Researcher: A lone phenylalanine sits among the aliphatic, polar and charged side chains of this site on the target, the probable transcription termination protein NusA from Archaea.

The target sequence is: MVKLTNDEIKCMTLFQQLTGASARDCIVDKETAIFVVSEGELGRAIGKGGSAIMRVRDVFKRKIEVVEYAENPERFVRNIFSAVEIKNLKIDESGVSRMVRVTVDSRDRGTAIGRNGEKVKMARMLMQRYFGMDLRLL

The starting minibinder, 77 residues long, is: SIKKEIRRSVKRFVKAFKNGGPDERREAIIDFADEMSKEGISQEKIIDLVALLLSLFQNGRTDPEQMISAAEELIDD

The predicted pose of the binder on its target:
Amino acid sequence: MVKLTNDEIKCMTLFQQLTGASARDCIVDKETAIFVVSEGELGRAIGKGGSAIMRVRDVFKRKIEVVEYAENPERFVRNIFSAVEIKNLKIDESGVSRMVRVTVDSRDRGTAIGRNGEKVKMARMLMQRYFGMDLRLL
Amino acid sequence: SIKKEIRRSVKRFVKAFKNGGPDERREAIIDFADEMSKEGISQEKIIDLVALLLSLFQNGRTDPEQMISAAEELIDD
Repeated sequence: MVKLTNDEIKCMTLFQQLTGASARDCIVDKETAIFVVSEGELGRAIGKGGSAIMRVRDVFKRKIEVVEYAENPERFVRNIFSAVEIKNLKIDESGVSRMVRVTVDSRDRGTAIGRNGEKVKMARMLMQRYFGMDLRLL
Repeated sequence: SIKKEIRRSVKRFVKAFKNGGPDERREAIIDFADEMSKEGISQEKIIDLVALLLSLFQNGRTDPEQMISAAEELIDD
């Protein structure tokens, strides 16, 4: 269970008021706010035609990322990379360091990496935060 | 002045929250944030302001003058 600061609780409360979706976690900095929503809440967080997530952007004035939580690491990785086709996903639990290796369609690799590697950096942070796993995009 | 605009914005927010349903409340939040941004208040303070006002409503402390005073104190920090 991730422990939340007062600022994170404030941001999650505001997110829930703006979207109606239940958030489990948020990571907010000057340029980006990441909200991890409860399983089944992604549609509500985005809203019809993106209306809910646009309200969040209007208030926070920064890039908004929304990821649906999953207790299963493989499913959570698929939730993070839902915009791309995953060709192979392999969890390596041998040794002391656990790793998720993700192979995406070559034409989707740029999307999976994101501008300046921001998407893959977010994925690595979330996997470490919730599962104690490294992540490699192949 | 900035204090004049804060008072006006808080009163508008309170009225919308007392009288409105979920959609009106969401619009009030957006409108309040936009009004504070136009007054040059930083985005971090705006988030804190909205969180403060929402907390006051959740705790039943909806007197406009109390809410205005609390908002002004936060901005002066």

Modeller: Every structure and outcome here is computed rather than measured, with each predicted complex judged at its interface. Each mutant of the binder is compared with the incumbent, the best design so far. At first that is the starting design, which has no reliable placement on the target.

Researcher: Do Arg25→Gln and Ser37→His, both in helix 2, strengthen or weaken the complex?

Modeller: They are predicted to strengthen it, and this mutant becomes the incumbent. The binder now takes a defined position, with Gln25 grazing the target's Gln17 and His37 making no lasting contact. So little contact does not explain the gain.

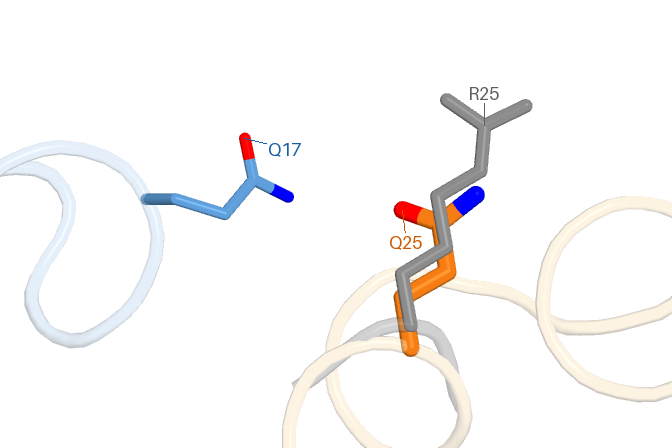
Arg25→Gln near target Gln17, with the old side chain gray, the new one orange and target residues blue. Throughout, dashed lines are the polar contacts of just the one model drawn; the text follows the consensus of the predictions, so the two can differ.

Researcher: How would binding shift with Glu44→Arg and Leu54→Val in helix 3?

Modeller: It is predicted to weaken. Glu44 brushes the target's Lys30 and Arg62, and Leu54 rests against its Leu14 and Gln17, whereas the mutant cannot be placed reliably. Arginine may repel those positive neighbours, or valine may be too short.

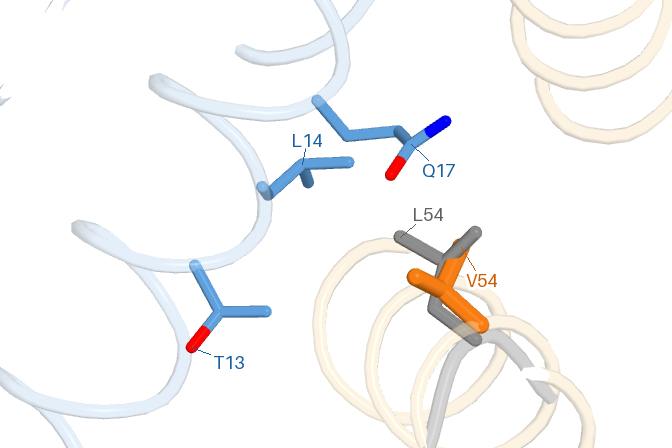
Leu54→Val with target Thr13, Leu14 and Gln17.

Researcher: Could Arg26→Glu in helix 2, with Ile47→Val in helix 3, boost affinity?

Modeller: No, predicted binding falls sharply, and no clear pose remains. Arg26 hydrogen-bonds to the target backbone at Gln17 and Leu18 and lies against its Leu18 and like-charged Arg55, while Ile47 meets its Phe60. A glutamate side chain cannot donate those bonds and valine offers less nonpolar surface, so either could be responsible.

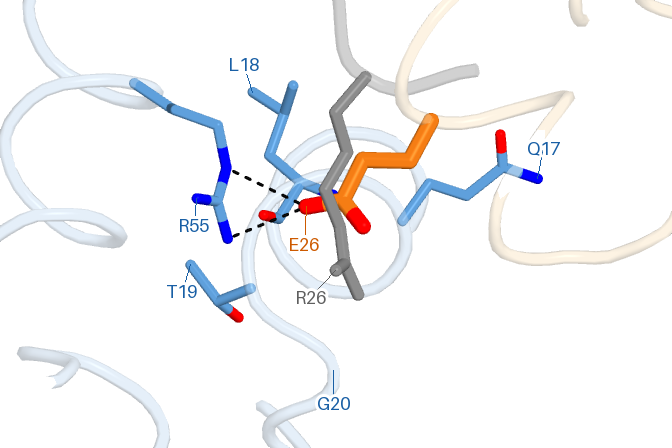
Arg26→Glu with target Gln17, Leu18 and Arg55.

Researcher: Does Ile30→His in helix 2, with Leu54→Ser, strengthen or weaken the complex?

Modeller: It weakens the modelled complex. Ile30 leans on the target's Arg55, and Leu54 on its Leu14 and Gln17. With both made polar the placement becomes uncertain, perhaps because nonpolar packing is lost.

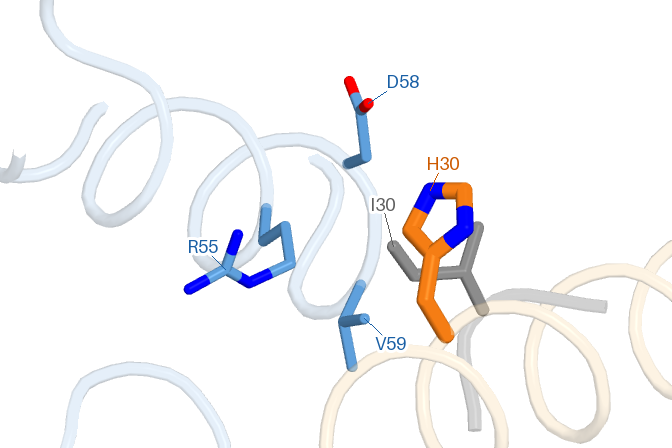
Ile30→His with target Arg55, Asp58 and Val59.

Researcher: How would binding shift with Ile30→Val and Glu44→Asp?

Modeller: It is expected to strengthen, and both replacements carry forward. Val30 still meets the target's Arg55, and Asp44 skims its Arg62 but no longer its Lys30. The binder's His37 and Ile47 gain contacts with target Lys61 and Leu14, respectively, so shorter side chains may let the helices seat better.

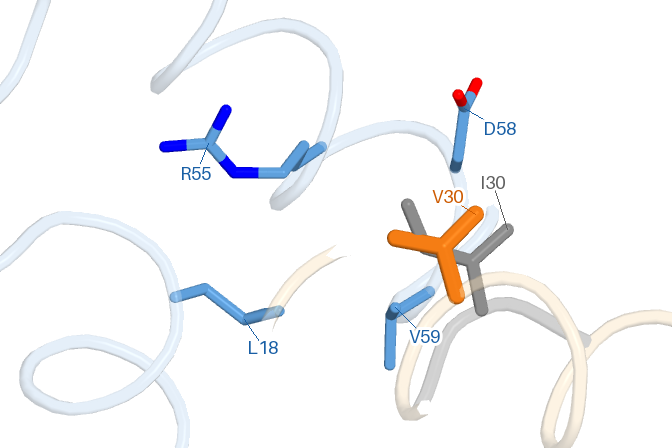
Ile30→Val with target Leu18, Arg55 and Val59.

Researcher: Could Val50→Ile and Ala51→Val in helix 3 boost affinity?

Modeller: Yes, predicted binding improves, making this the incumbent. Val50 sits against the target's Leu14, whereas Ile50 only grazes its Leu14 and Val59. Val51 keeps alanine's contact with target Lys10 and may cover more of that lysine's hydrocarbon stem. Binder Asp48 also loses its closeness to the like-charged target Asp7. Neither replacement can be credited alone.

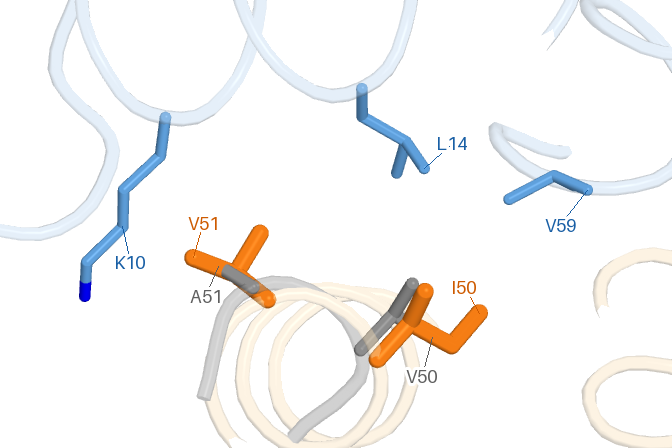
Ala51→Val and Val50→Ile with target Lys10, Leu14 and Val59.

Researcher: Does Val30→Ile alone strengthen or weaken the complex?

Modeller: It is predicted to weaken it. Both residues touch the target's Arg55, but binder His37 loses target Lys61, and binder Asp48 again approaches target Asp7. One extra carbon apparently disturbs the fit further along.

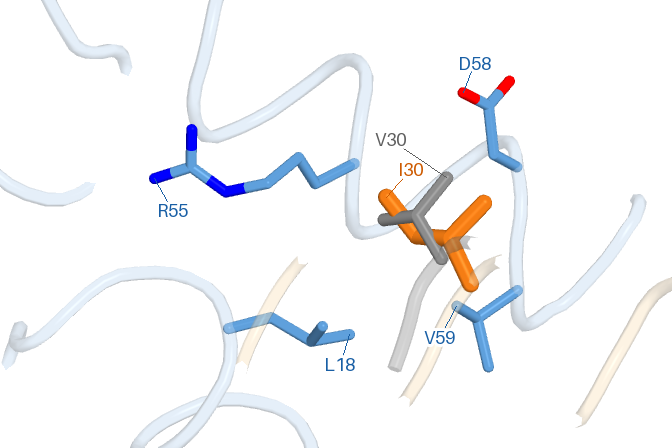
Val30→Ile with target Leu18, Arg55 and Val59.

Researcher: How would binding shift with Val51→Glu and Leu54→Trp?

Modeller: It is predicted to weaken greatly. Glu51 still lies against the target's Lys10, though without a salt bridge, and Trp54 keeps target Gln17 while adding Thr13. These contacts leave the large loss unexplained.

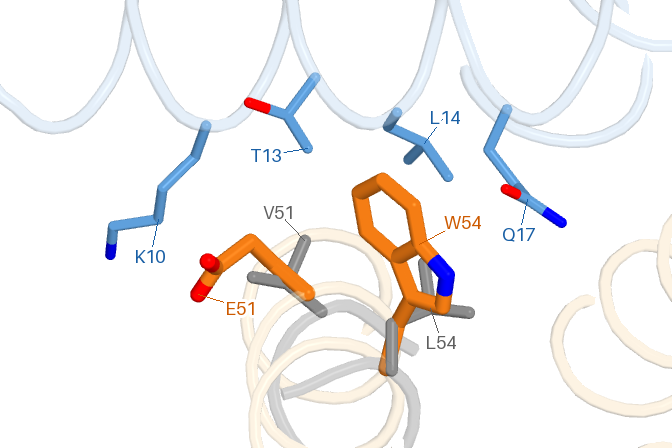
Val51→Glu and Leu54→Trp with target Lys10, Thr13 and Gln17.

Researcher: Could Arg26→Tyr and Ile50→Tyr boost affinity?

Modeller: No, computed binding drops steeply, and the binder has no dependable pose. Tyrosine probably cannot reproduce Arg26's hydrogen bonds to the target backbone, and a ring may not fit where Ile50 skims the target's Leu14 and Val59.

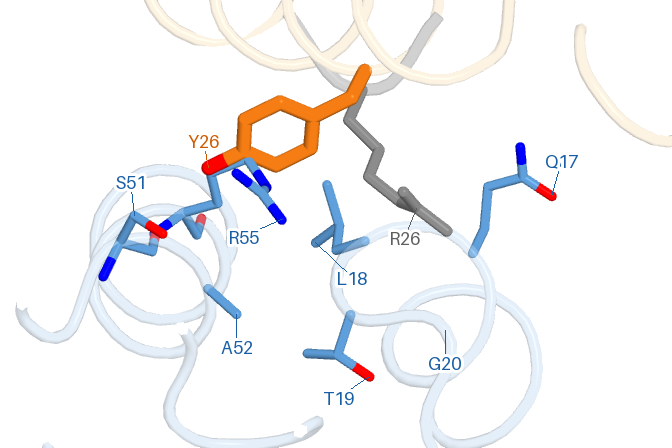
Arg26→Tyr, laid onto the incumbent's pose, with target Gln17, Leu18 and Arg55.

Researcher: Does Phe17→Gly in helix 1, with Leu54→Phe, strengthen or weaken the complex?

Modeller: It weakens the predicted complex. Glycine gives up a faint contact with the target's Gln17, which position 54 still meets. Binder Arg26 loses its bond to target Leu18, and binder Ile29 leaves target Gln17. Glycine may loosen the helix, or the new ring may displace its neighbours.

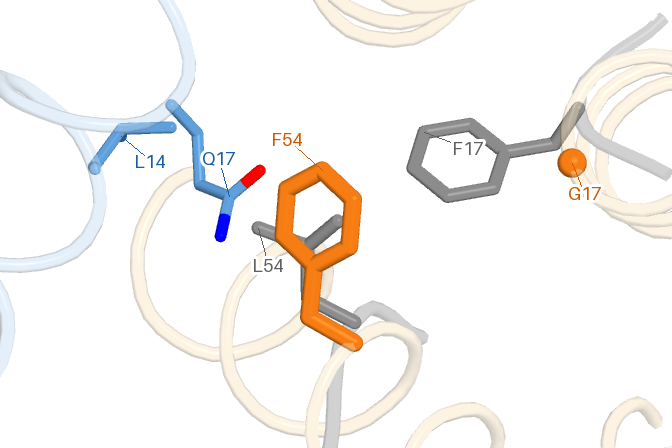
Leu54→Phe and Phe17→Gly with target Leu14 and Gln17.

Researcher: How would binding shift with Val30→Ile and His37→Phe?

Modeller: It is expected to weaken. The two positions keep their target partners, Arg55 and Lys61, so the contacts offer no reason. Ile30 is already unfavorable alone, leaving phenylalanine's effect unclear.

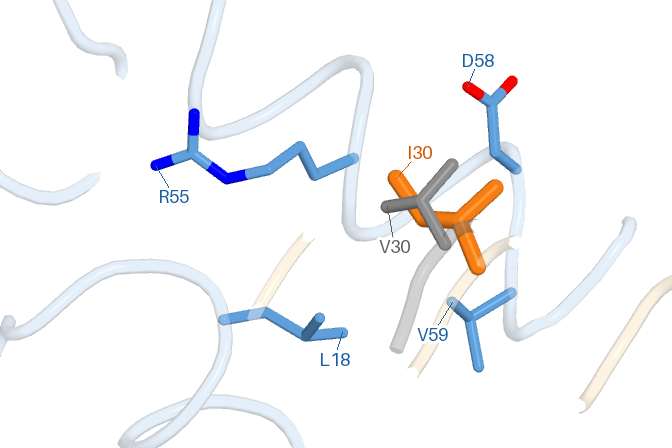
Val30→Ile with target Arg55, Asp58 and Val59.

Researcher: Could Phe17→Tyr and Ile50→Ala boost affinity?

Modeller: No, predicted binding stays about level, and the incumbent stands. Tyr17 brushes the target's Gln17 as phenylalanine does, and Ala50 settles against its Leu14, which isoleucine only grazes. That may offset binder Arg26 losing its bond to target Leu18 and binder Ile29 losing target Gln17.

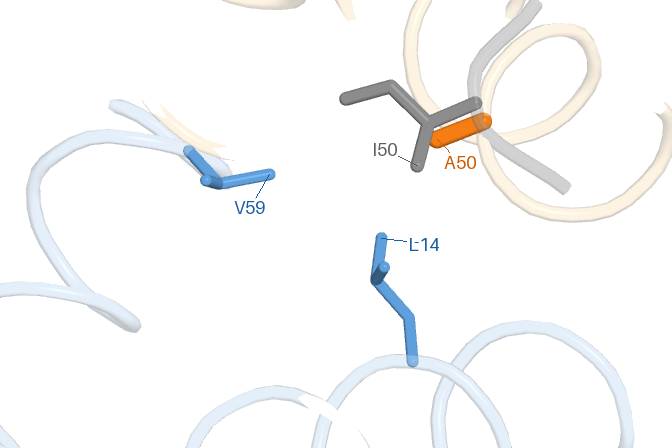
Ile50→Ala with target Leu14 and Val59.

Researcher: Does Ala33→Lys in helix 2 strengthen or weaken the complex?

Modeller: It weakens the modelled complex severely. Lysine keeps alanine's contact with the target's Val59 and forms a salt bridge with its Asp58, but approaches its positive Lys61. Binder His37 loses that lysine, and binder Asp34 nears the negative Asp58. Crowding and repulsion seem to outweigh both the bridge and a new contact between binder Ile29 and target Leu14.

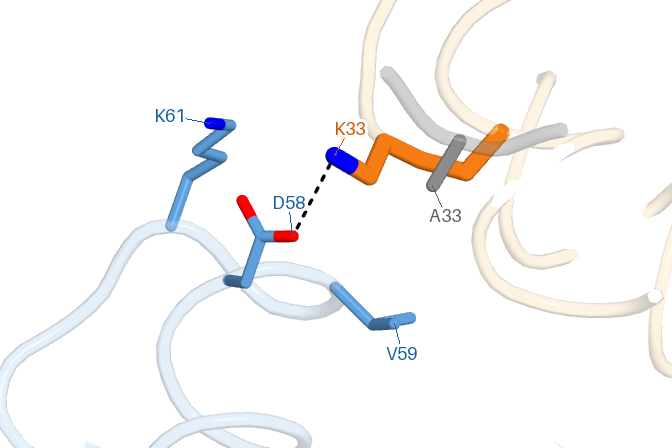
Ala33→Lys with target Asp58, Val59 and Lys61.

Researcher: How would binding shift with Ala33→Phe and Asp44→Gln?

Modeller: It is predicted to weaken greatly, leaving no settled pose. A ring may be too large where Ala33 meets the target's Val59. Neutral glutamine also cannot keep the salt bridge that the incumbent's Asp44 makes with target Arg62.

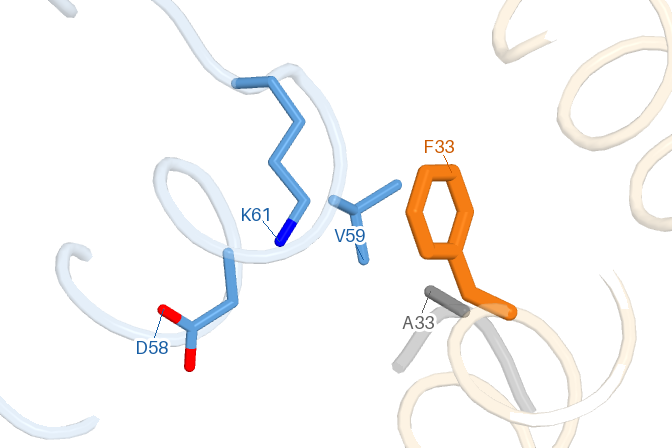
Ala33→Phe with target Asp58, Val59 and Lys61.

Researcher: Could Val30→Tyr boost affinity?

Modeller: No, predicted binding is far weaker. Tyrosine trades the target's Arg55 for packing and a hydrogen bond with its Asp58. Binder Arg26 loses both its bond to target Gln17 and its packing against Arg55, suggesting that the ring dislodges a more valuable neighbour.

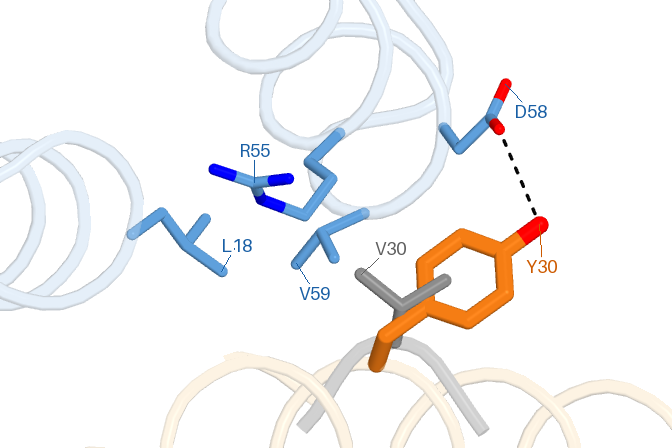
Val30→Tyr with target Leu18, Arg55 and Asp58.

Researcher: Does Val30→Ala strengthen or weaken the complex?

Modeller: It weakens the computed complex substantially. Valine rests against the target's Arg55, whereas alanine scarcely reaches its Arg55 and Val59. Since larger residues also fare worse, this space appears to be valine-sized.

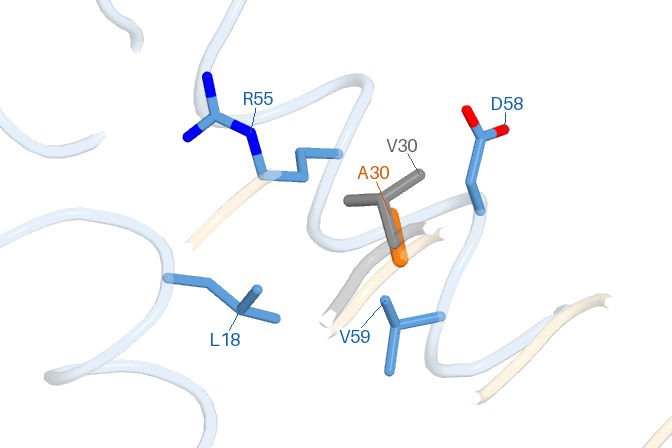
Val30→Ala with target Leu18, Arg55 and Val59.

Researcher: How would binding shift with Gln43→Pro in helix 3?

Modeller: It is predicted to strengthen, and Pro43 joins the incumbent. Like glutamine, it lies against the target's Lys61, while binder Ile29 gains target Val59. Proline often suits the start of a helix and may steady this one. Binder Asp48 returns close to target Asp7, so that pairing seems tolerable.

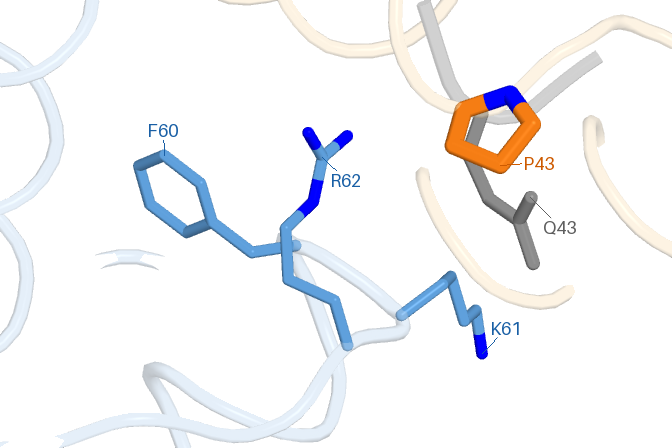
Gln43→Pro with target Phe60, Lys61 and Arg62.

Researcher: Could Asp31→Lys in helix 2, with Ile75→Leu in helix 4, boost affinity?

Modeller: No, modelled binding stays about level, and neither is kept. Neither position holds a target contact before or after, though binder Ile29 loses target Val59.

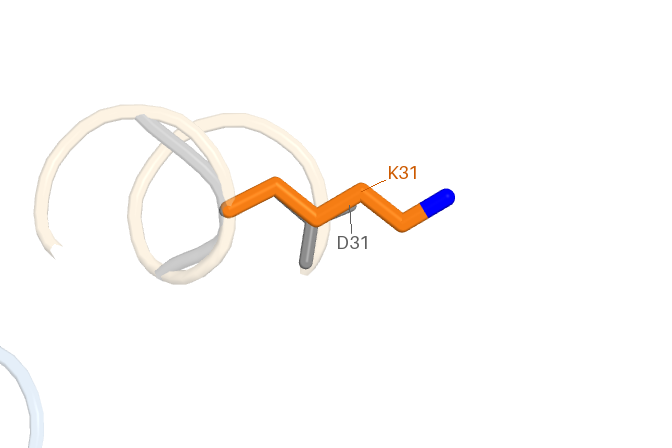
Asp31→Lys, with no target residue near enough to draw.

Researcher: Does Met67→Ser in helix 4, with Asp77→Gln at the chain's end, strengthen or weaken the complex?

Modeller: It is predicted to do neither, so the incumbent stays. Old and new side chains alike make no lasting contact with the target, which probably explains the indifference.

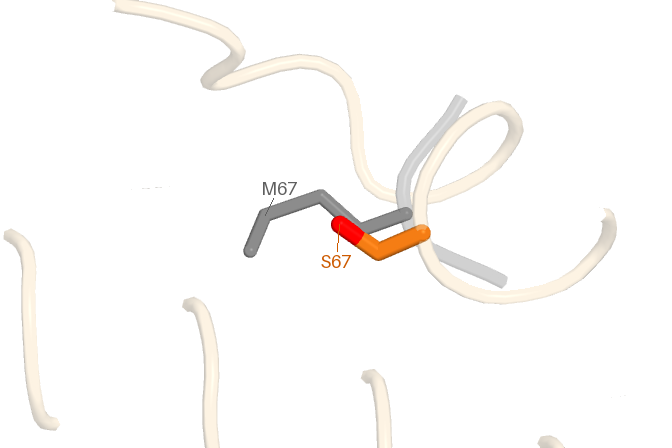
Met67→Ser, with no target residue near enough to draw.

Researcher: Which design is best overall?

Modeller: The one carrying Arg25→Gln, Ile30→Val, Ser37→His, Gln43→Pro, Glu44→Asp, Val50→Ile and Ala51→Val. It is predicted to bind far better than the start, through a confidently modelled interface.

Its sequence is: SIKKEIRRSVKRFVKAFKNGGPDEQREAIVDFADEMHKEGISPDKIIDLIVLLLSLFQNGRTDPEQMISAAEELIDD

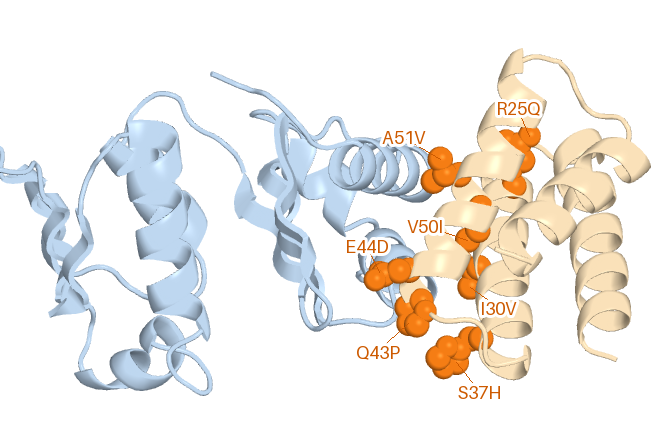
The final complex, with the target pale blue, the binder pale orange and side chains that differ from the start as orange spheres.

Researcher: What does this target want from a binder?

Modeller: The predictions favor a close-fitting face built from helices 2 and 3. On helix 2, they favor Arg26 donating hydrogen bonds to the target backbone at Gln17 and Leu18, with Ile29, Val30 and Ala33 covering the target's Leu18, Arg55 and Val59. Size matters here, with valine preferred at 30 and little alanine at 33.

On helix 3, they favor aliphatic side chains: Ile47 against the target's Leu14 and Phe60, Val51 against its Lys10, and Leu54 against its Gln17. The binder's Pro43 and His37 rest on target Lys61, and its Asp34, Asp44 and Asp48 form salt bridges with target Lys61, Arg62 and Lys10, respectively.

The predictions argue against enlarging or shrinking binder residue 30, and against lysine at 33, even when a new hydrogen bond or salt bridge results. Less certainly, because those replacements come in pairs, they also discourage removing Arg26, the negative charge at 44 or Leu54.